# Nanobody variants against a cyanobacterial transposase family protein

The starting design was a nanobody (VHH) that sat against a largely helical surface of a transposase family protein from Cyanophyceae, using CDR2, part of its framework and a little of CDR3. The target sequence may represent just one domain.

Target: MTYEQVKSLKSEDFKRLCGVRPDTFNEMLEVVRSLHRTKQKTGRPGKLSLEDQLLMTLEYWREYRTYFHIGQSWGVNESTAYRIIRKIEDTLTKSAYLLFFG

Starting nanobody: EVQLVESGGGVVQPGRSLRLSCAASGFTISDYIMHWVRQAPGKGLEWIGNIFPRRSTYYNPSLKSLVTISRDDSTNTLYLQMNSLRAEDTAIYYCARQGNIGEYDFRRILDSWGKGTLVTVSS

The predicted pose of the binder on its target:
């Protein structure tokens, strides 16, 4: 499910579908945006938004599915799903490190 | 009750390898981002690395070639493998849990810590 489909759900329904509360999702998204603001590549046809990239990553953590299967559900190939998920994880690692230790 | 207990520390010679363990209880370790952190005498905390629920790992760039984080879900145990130990690796080593992604503020810092295990690298 894309961010446009879920963004207006009540908090409990959003958490059940996406794995986190809307407030938590928005904080994670703010971190991702701040670290990618100068390198954002949105606007290409077929490119997932940062919101959708974060949702894809949350789905991967919860669903015990392969990168291939996640890619199929999001309309990207396996290598693209892999790169997106690794990028989001790296970003969240760096931001958590900076918030806690920096 | 959430508990993390580190073990495997001790005195080792430079150049040797050591594996630390972190036994977790009160939660399922594969549901959380888990971290290793260390504190050398008189220094601040230094982040070593983490492991995600699906086993992706990320490391402090200065330590990347020297450490490996792994996890055994059947024993609910986190591991830190350290190779080519140096005197500067002398520290108390902690495992820590990052807050539950599905229920809490994700950017909240490490919410549970072990008591640590001392590693002394001495000739």
């Amino acid at each position: 499910m894309t961010y446009e489909q879920v963004k207006s759900l009540k908090s409990e329904d959003f958490k059940r579908l996406c794995g986190v509360r809307p407030d938590t999702f928005n904080e994670m998204l703010e971190v991702v945006r701040s670290l990618h603001r100068t390198k954002q590549k949105t606007g290409r046809p077929g490119k997932l938004s940062l919101e959708d990239q974060l949702l894809m990553t949350l789905e991967y953590w919860r669903e015990y599915r392969t990168y291939f299967h996640i890619g199929q559900s999001w309309g990207v190939n396996e290598s693209t799903a892999y790169r997106i998920i690794r990028k989001i994880e790296d970003t969240l690692t760096k931001s958590a490190y900076l918030l806690f230790f920096g | 009750e959430v508990q993390l207990v580190e073990s495997g520390g001790g005195v080792v010679q430079p150049g040797r390898s050591l594996r630390l363990s972190c036994a977790a209880s009160g939660f399922t370790i594969s549901d959380y981002i888990m971290h290793w952190v260390r504190q050398a005498p008189g220094k601040g905390l230094e982040w070593i690395g983490n492991i995600f629920p699906r086993r992706s790992t990320y490391y402090n760039p200065s330590l990347k070639s020297l450490v490996t984080i792994s996890r055994d879900d059947s024993t609910n145990t986190l591991y830190l493998q350290m190779n080519s130990l140096r005197a500067e690796d002398t520290a108390i080593y902690y495992c820590a849990r990052q807050g539950n992604i599905g229920e809490y503020d994700f950017r909240r810092i490490l919410d549970s810590w072990g008591k640590g295990t001392l590693v002394t690298v001495s000739s």

Residues are numbered sequentially along each chain, not by an antibody scheme. In CDR2, F52 lay against target W61 and E89, while R54 reached the backbone of target Y60 and R65. Binder N50, S56 and Y58 supplied hydrogen bonds to the helical face carrying target R86, E89 and T93. Binder V37, L45, W47, L110 and W113 covered an aromatic patch formed by target Y97, F100 and F101.

All structures and outcomes here come from computation, and no affinity was measured. Each design was built on, and compared with, the best one so far, called the template.

## G102->F and L110->F

In CDR3, G102 had no lasting contact, and L110 rested on target F100. Computed binding went up with phenylalanine at both positions, and this design became the template.

F102 packed against target G19, W61 and R62, and F110 against target F100 and F101. Binder E103 also gained a salt bridge to target K15. The rings probably buried more nonpolar surface, though their contributions could not be separated.

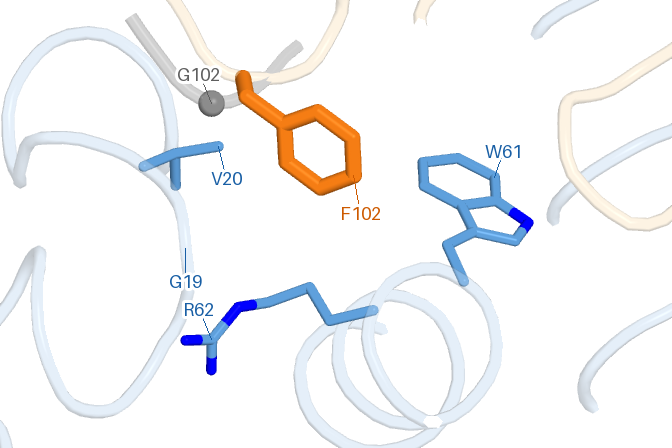
G102->F is shown by target G19, V20, W61 and R62, with the old residue gray, the new one orange and the target blue. Only one of the repeated predictions is pictured each time, with dashes for its possible hydrogen bonds; the discussion ignores those that don't recur across predictions.

## F52->N and Y104->N

F52 in CDR2 lay on target W61 and E89, while Y104 in CDR3 grazed target T24 and E27. The design ranked far worse and was dropped.

It could not be placed reliably on the target, so its contacts were unknown. A small polar amide was plausibly a poor substitute for a ring lying against tryptophan.

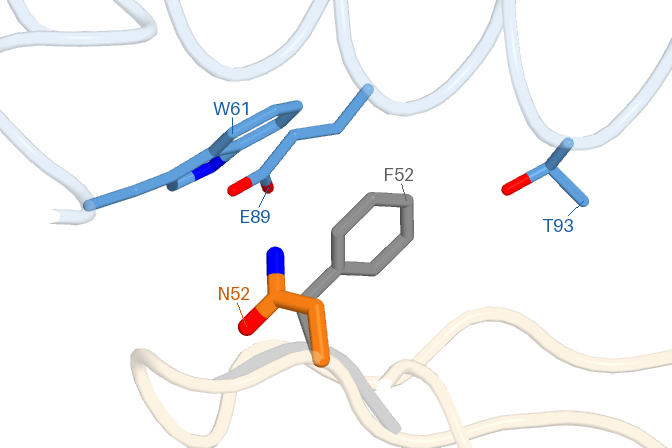
F52->N is overlaid on the template's pose beside target W61, E89 and T93.

## R55->G and Y104->G

R55 in CDR2 had no consistent partner, and Y104 only brushed target T24 and E27. Removing both side chains left computed binding about level, and the template stayed.

G104 still skimmed target T24. Binder I101 gained packing on target M28, and binder F106 on target E27 and V31. Either the removed side chains contributed little, or the new packing made up for them.

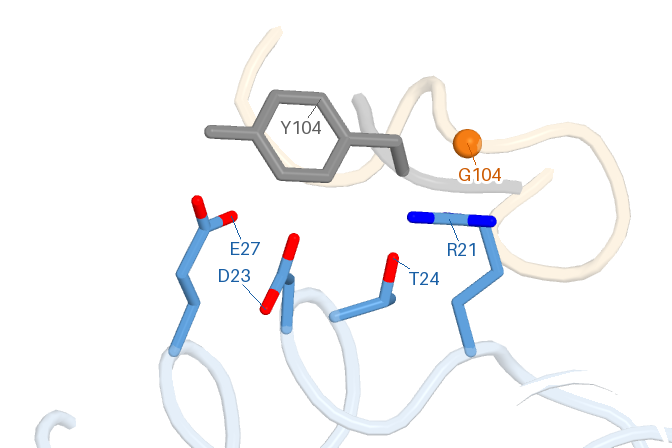
Y104->G is shown with target R21, D23, T24 and E27.

## P53->M, Q98->I and Y104->H

P53 in CDR2 made no stable contact. In CDR3, Q98 just reached target A96, and Y104 target T24 and E27. The result was a better predicted binder, and all three edits were carried forward.

M53 packed on target W61, while I98 and H104 remained marginal and binder I109 lost its packing on target A96. Flexible, nonpolar methionine suits a tryptophan surface and may explain the gain, but it was not tested alone.

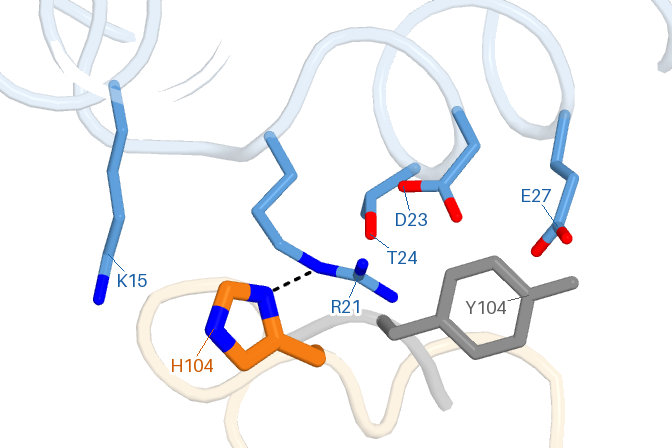
Y104->H is shown near target K15, R21, D23, T24 and E27.

## H104->G and D105->S

In CDR3, H104 lightly touched target T24, and D105 had no regular partner. This design ranked about the same and was not adopted.

The backbone of G104 hydrogen-bonded to target T24, which S105 also grazed, and binder R108 gained packing on target V31. These added contacts brought no clear advantage, and position 104 again seemed to need no side chain.

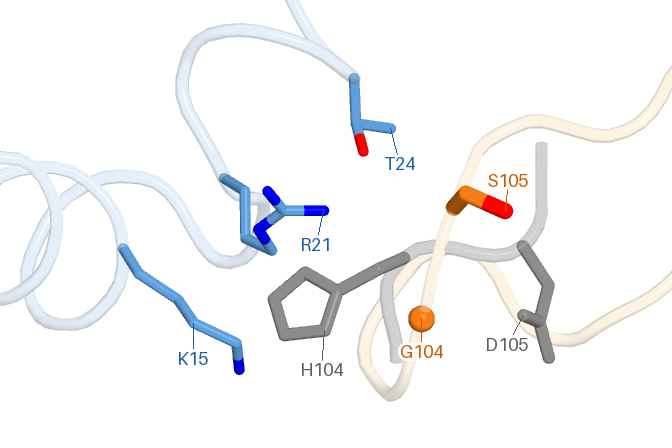
H104->G and D105->S are shown with target K15, R21 and T24.

## Y32->H and G99->P

Neither Y32 in CDR1 nor G99 in CDR3 was in sustained contact with the target. The pair proved superior by the score and joined the template.

The new residues had no lasting contacts either. Binder R108 gained packing on target V31, while binder F106 lost it on target L92. Proline may have restricted CDR3 to a useful shape, but the contacts alone did not explain the gain.

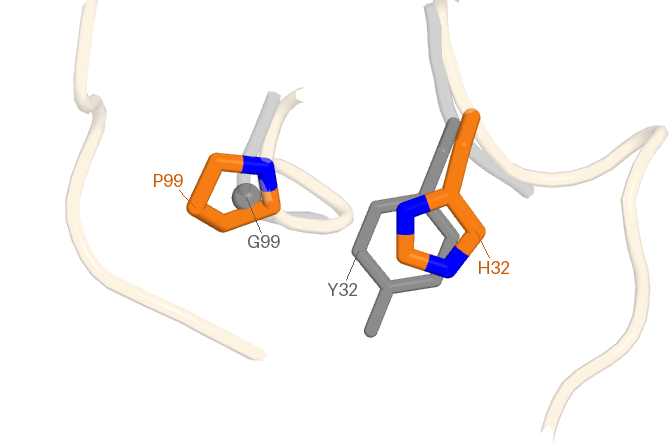
Y32->H and G99->P are shown with no target residue close enough to draw.

## S30->K, N50->L and R54->F

S30 in CDR1 grazed target Y64. In CDR2, N50 hydrogen-bonded to target T93, and R54 bonded to the backbone of target Y60 and R65 while lying against target Y60, W61 and Y64. Computed binding went down sharply, and the edits were discarded.

No dependable pose emerged. Leucine and phenylalanine side chains cannot form the hydrogen bonds of the residues they replaced, a likely cause of the drop.

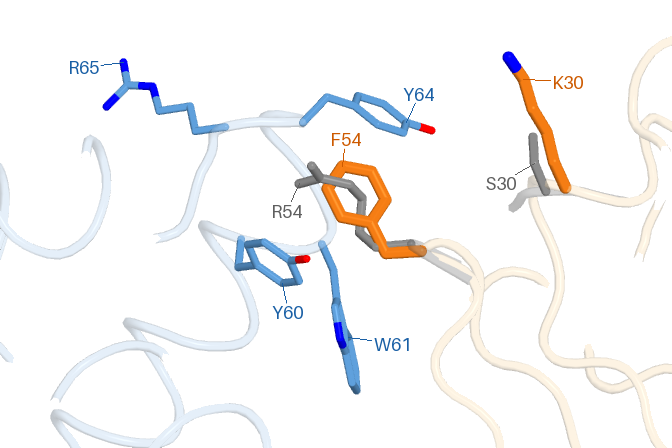
R54->F and S30->K are shown with target Y60, W61, Y64 and R65.

## R54->Y and I101->Y

R54 held the backbone of target Y60 and R65, and I101 in CDR3 sat among target V20, M28 and W61. The two tyrosines made a far poorer predicted binder, leaving the template unchanged.

Its placement was uncertain. Tyrosine lacks arginine's charge and multiple hydrogen-bond donors, and it may also have been too bulky for the site of I101.

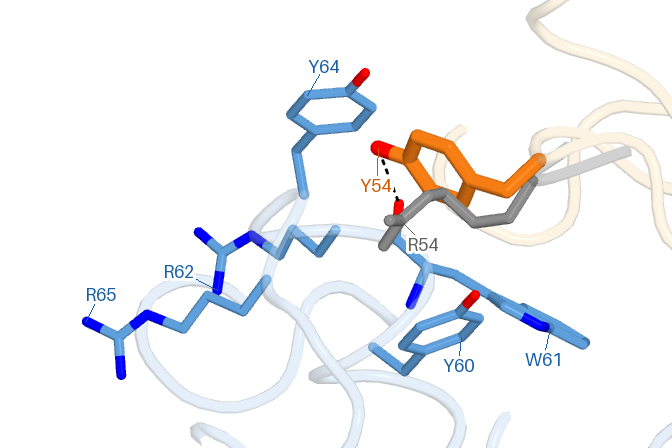
R54->Y is shown beside target Y60, W61, R62, Y64 and R65.

## F52->I and D105->A

F52 rested on target W61 and E89, and in this template D105 formed a salt bridge with target R21. The design was far inferior by the score and was set aside.

I52 kept the same neighbors, whereas A105 lost the bridge and only brushed target T24. The missing charge could have mattered, as could the fit of a branched side chain where a flat ring had been.

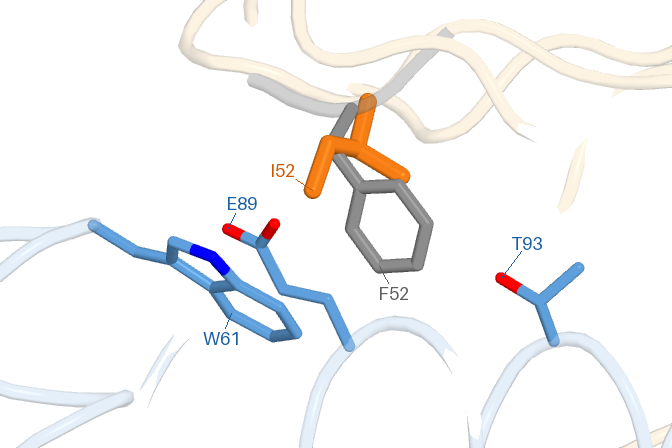
F52->I is shown against target W61, E89 and T93.

## R54->G and I101->P

R54 bonded to the backbone of target Y60 and R65, while I101 packed against target V20, M28 and W61. The variant ranked worse and was not kept.

G54 retained only a faint contact with target Y60, and P101 skimmed target V20, T24, M28 and W61. Lost hydrogen bonds and looser packing at both sites probably accounted for the decline.

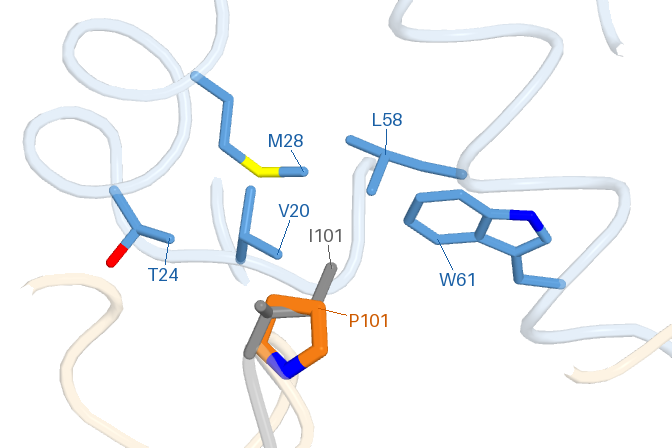
I101->P is shown among target V20, T24, M28, L58 and W61.

## I29->F and P99->G

Neither I29 in CDR1 nor P99 in CDR3 had a persistent target contact. Computed binding went down, so the template kept both.

The replacements did not engage the target, but other CDR3 contacts disappeared: binder F102 with target L58, binder D105 with target R21, and binder R108 with target V31. That would fit a loop loosened by glycine, although F29 could also have contributed.

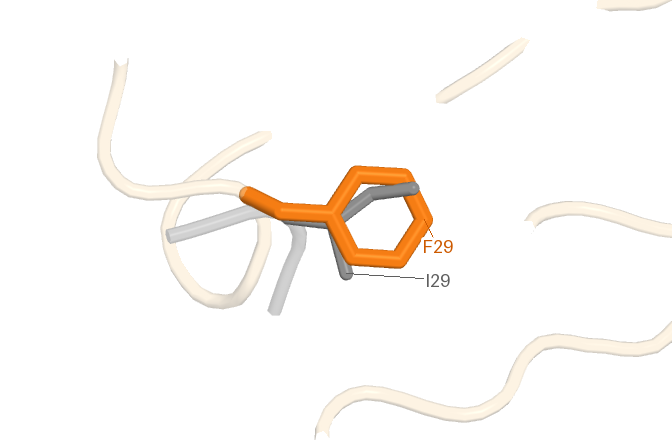
I29->F is shown with no target residue near enough to draw.

## S56->P and R108->G

S56 in CDR2 hydrogen-bonded to target E89, and R108 in CDR3 lay along target V31 and L99. This was a much poorer predicted binder and went no further.

P56 lost the bond and just reached target R86, G108 scarcely met target L99, and binder F106 came off target E27. Both the serine hydroxyl and arginine's long nonpolar stem may have been useful.

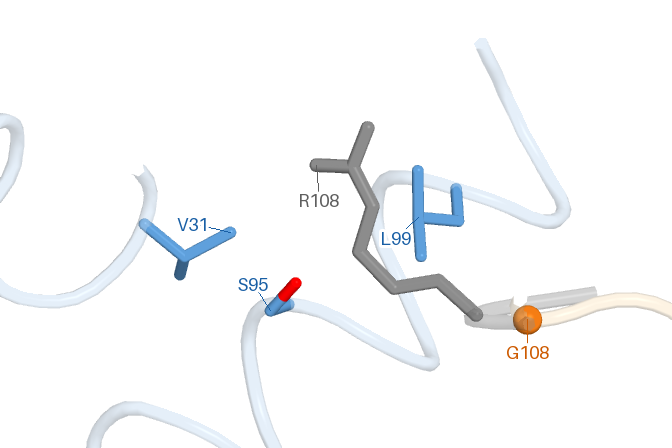
R108->G is shown with target V31, S95 and L99.

## I29->F and T57->S

I29 in CDR1 and T57 in CDR2 both lacked steady partners on the target. The design ranked worse, and the template stood.

F29 made no lasting contact and S57 only grazed target R86, which did not explain the loss. Both designs containing F29 had declined, hinting that the ring disturbed the nanobody's own packing.

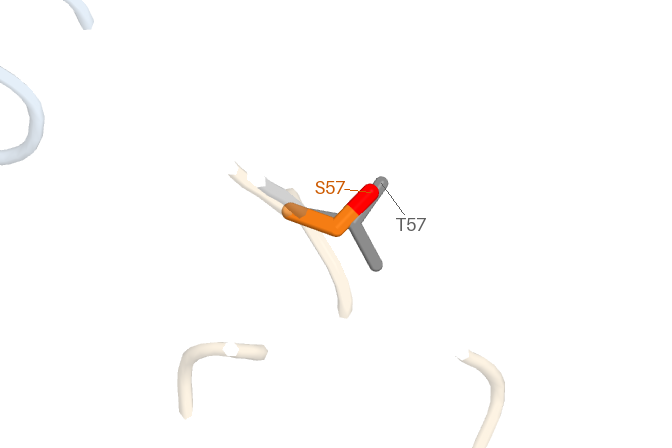
T57->S is shown with no target residue within drawing distance.

## R54->V and I109->M

R54 combined bonds to the target backbone with packing on target Y60, W61 and Y64, while I109 in CDR3 brushed target L99. The pair was inferior by the score and was left out.

V54 still packed on target Y60 and W61, and M109 settled against target L99. Nonpolar contact apparently did not compensate for arginine's reach and hydrogen bonds.

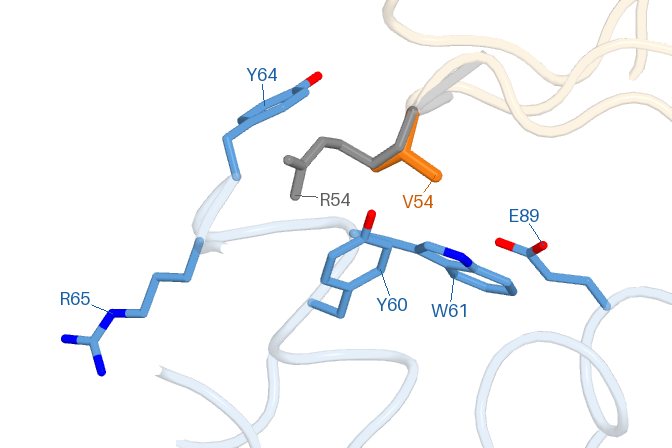
R54->V is shown near target Y60, W61, Y64, R65 and E89.

## Y58->Q and I101->Q

Y58 in CDR2 lay across target R86, E89, D90 and T93, hydrogen-bonding to the first two. I101 sat on target V20, M28 and W61. With two glutamines, computed binding went down steeply, and neither was kept.

Q58 packed on target D90 and T93 and bonded to the latter, and binder S56 gained a bond to target R86. However, Q101 only skimmed target G19, and binder F102 lost target V20, L58 and W61. A polar residue at 101 probably unsettled this hydrophobic cluster, while Q58 covered less of the helix.

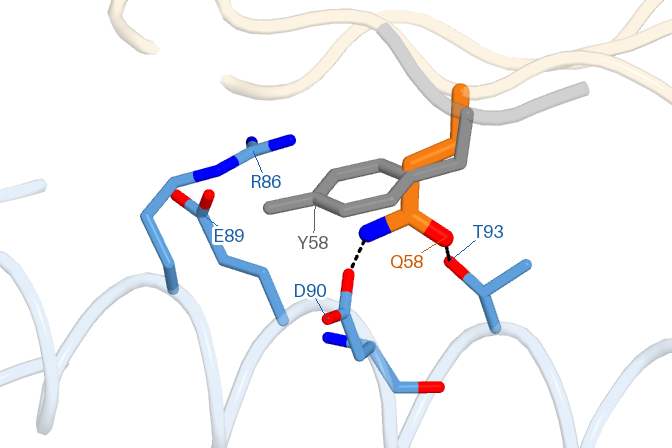
Y58->Q is shown beside target R86, E89, D90 and T93.

## R54->Y and I109->L

R54 bonded to the backbone of target Y60 and R65, and I109 lightly touched target L99. This design ranked far worse and was not adopted.

Y54 kept the packing on target Y60, W61 and Y64 but bonded to the backbone of target W61 and Y64 instead. L109 packed on target L99, and binder Y58 lost its bond to target R86. Arginine's particular geometry or charge seemed to matter more than simply having hydrogen bonds.

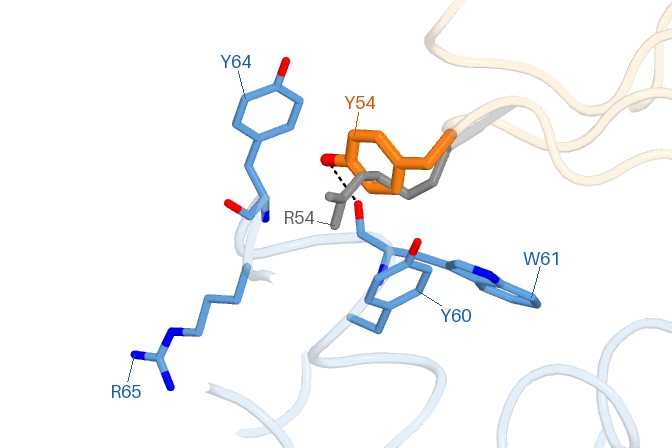
R54->Y is shown with target Y60, W61, Y64 and R65.

## H35->V, F52->R and R108->I

H35 in CDR1 had no stable contact, F52 lay on target W61 and E89, and R108 on target V31 and L99. The combination was far inferior by the score and was dropped.

The complex was too uncertain to assign contacts. Losing the ring at 52 again accompanied a large fall, though either other edit could have shared the cause.

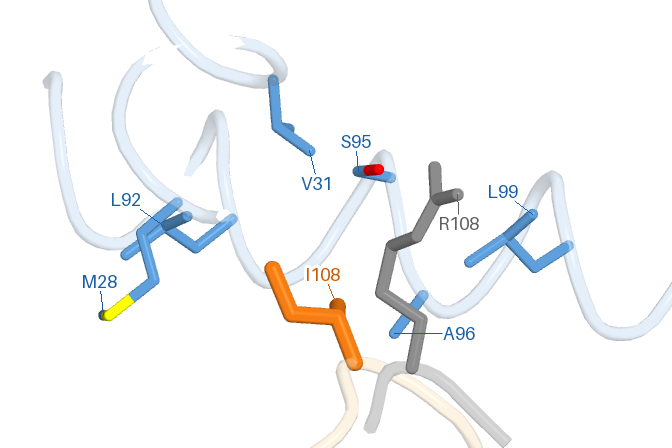
R108->I is shown with target M28, V31, L92, S95, A96 and L99.

## F52->Y, H104->I and I109->L

F52 packed against target W61 and E89, while H104 and I109 grazed target T24 and L99, respectively. Computed binding was essentially unchanged, and the template was retained.

Y52 preserved the packing and added hydrogen bonds to target T93 and the backbone of target E89. I104 had no regular contact, and L109 met target F100. Binder F110 gained packing on target F101, while binder Y58 lost it on target T93. An aromatic ring at 52 seemed sufficient, and the tolerance of L109 here pointed to Y54 as the problem in their earlier pairing.

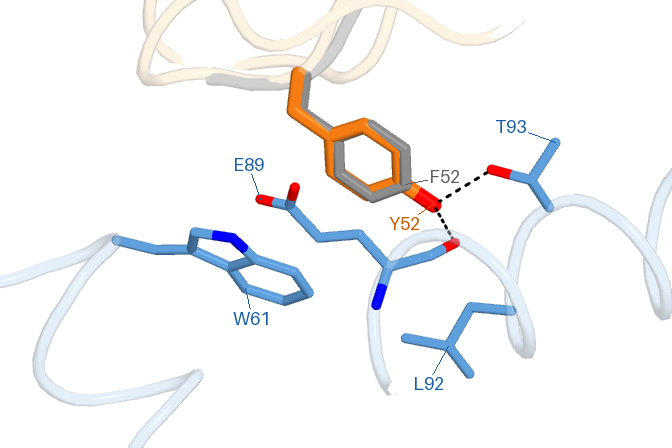
F52->Y is shown against target W61, E89, L92 and T93.

## The best design

The best design carried Y32->H, P53->M, Q98->I, G99->P, G102->F, Y104->H and L110->F. It ranked far better than the start, and its interface was predicted with confidence.

Final nanobody: EVQLVESGGGVVQPGRSLRLSCAASGFTISDHIMHWVRQAPGKGLEWIGNIFMRRSTYYNPSLKSLVTISRDDSTNTLYLQMNSLRAEDTAIYYCARIPNIFEHDFRRIFDSWGKGTLVTVSS

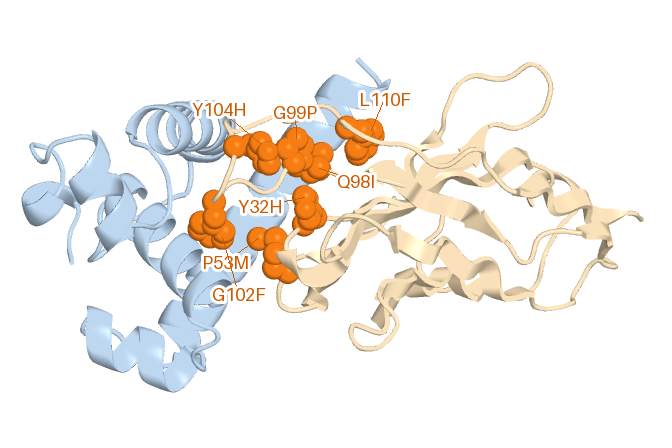
The whole complex is shown with the target pale blue, the binder pale orange and the side chains that differ from the start as orange spheres.

## What this target wants from a binder

The predictions favored surrounding target W61 with nonpolar side chains: an aromatic ring at binder position 52, together with binder M53, I101 and F102. They also favored arginine at binder position 54, bonded to the target backbone, and the best design kept binder N50, S56 and Y58 as hydrogen-bond partners for target R86, E89 and T93.

Around this core, hydrophobic binder V37, L45, W47, F110 and W113 covered the patch of target Y97, F100 and F101. Binder F106 lay on target T24, E27 and M28, binder R108 on target V31 and L99, and binder D105 paired with target R21. Proline at 99 may have supported that CDR3 arrangement, while binder position 104 accepted several very different residues.

Because edits always came in groups, single-position preferences remain inferences. On that basis, the predictions argued against replacing binder R54, removing the ring at 52 or 58, putting a polar residue or proline at 101, enlarging I29 to phenylalanine, or giving up S56 and R108 together.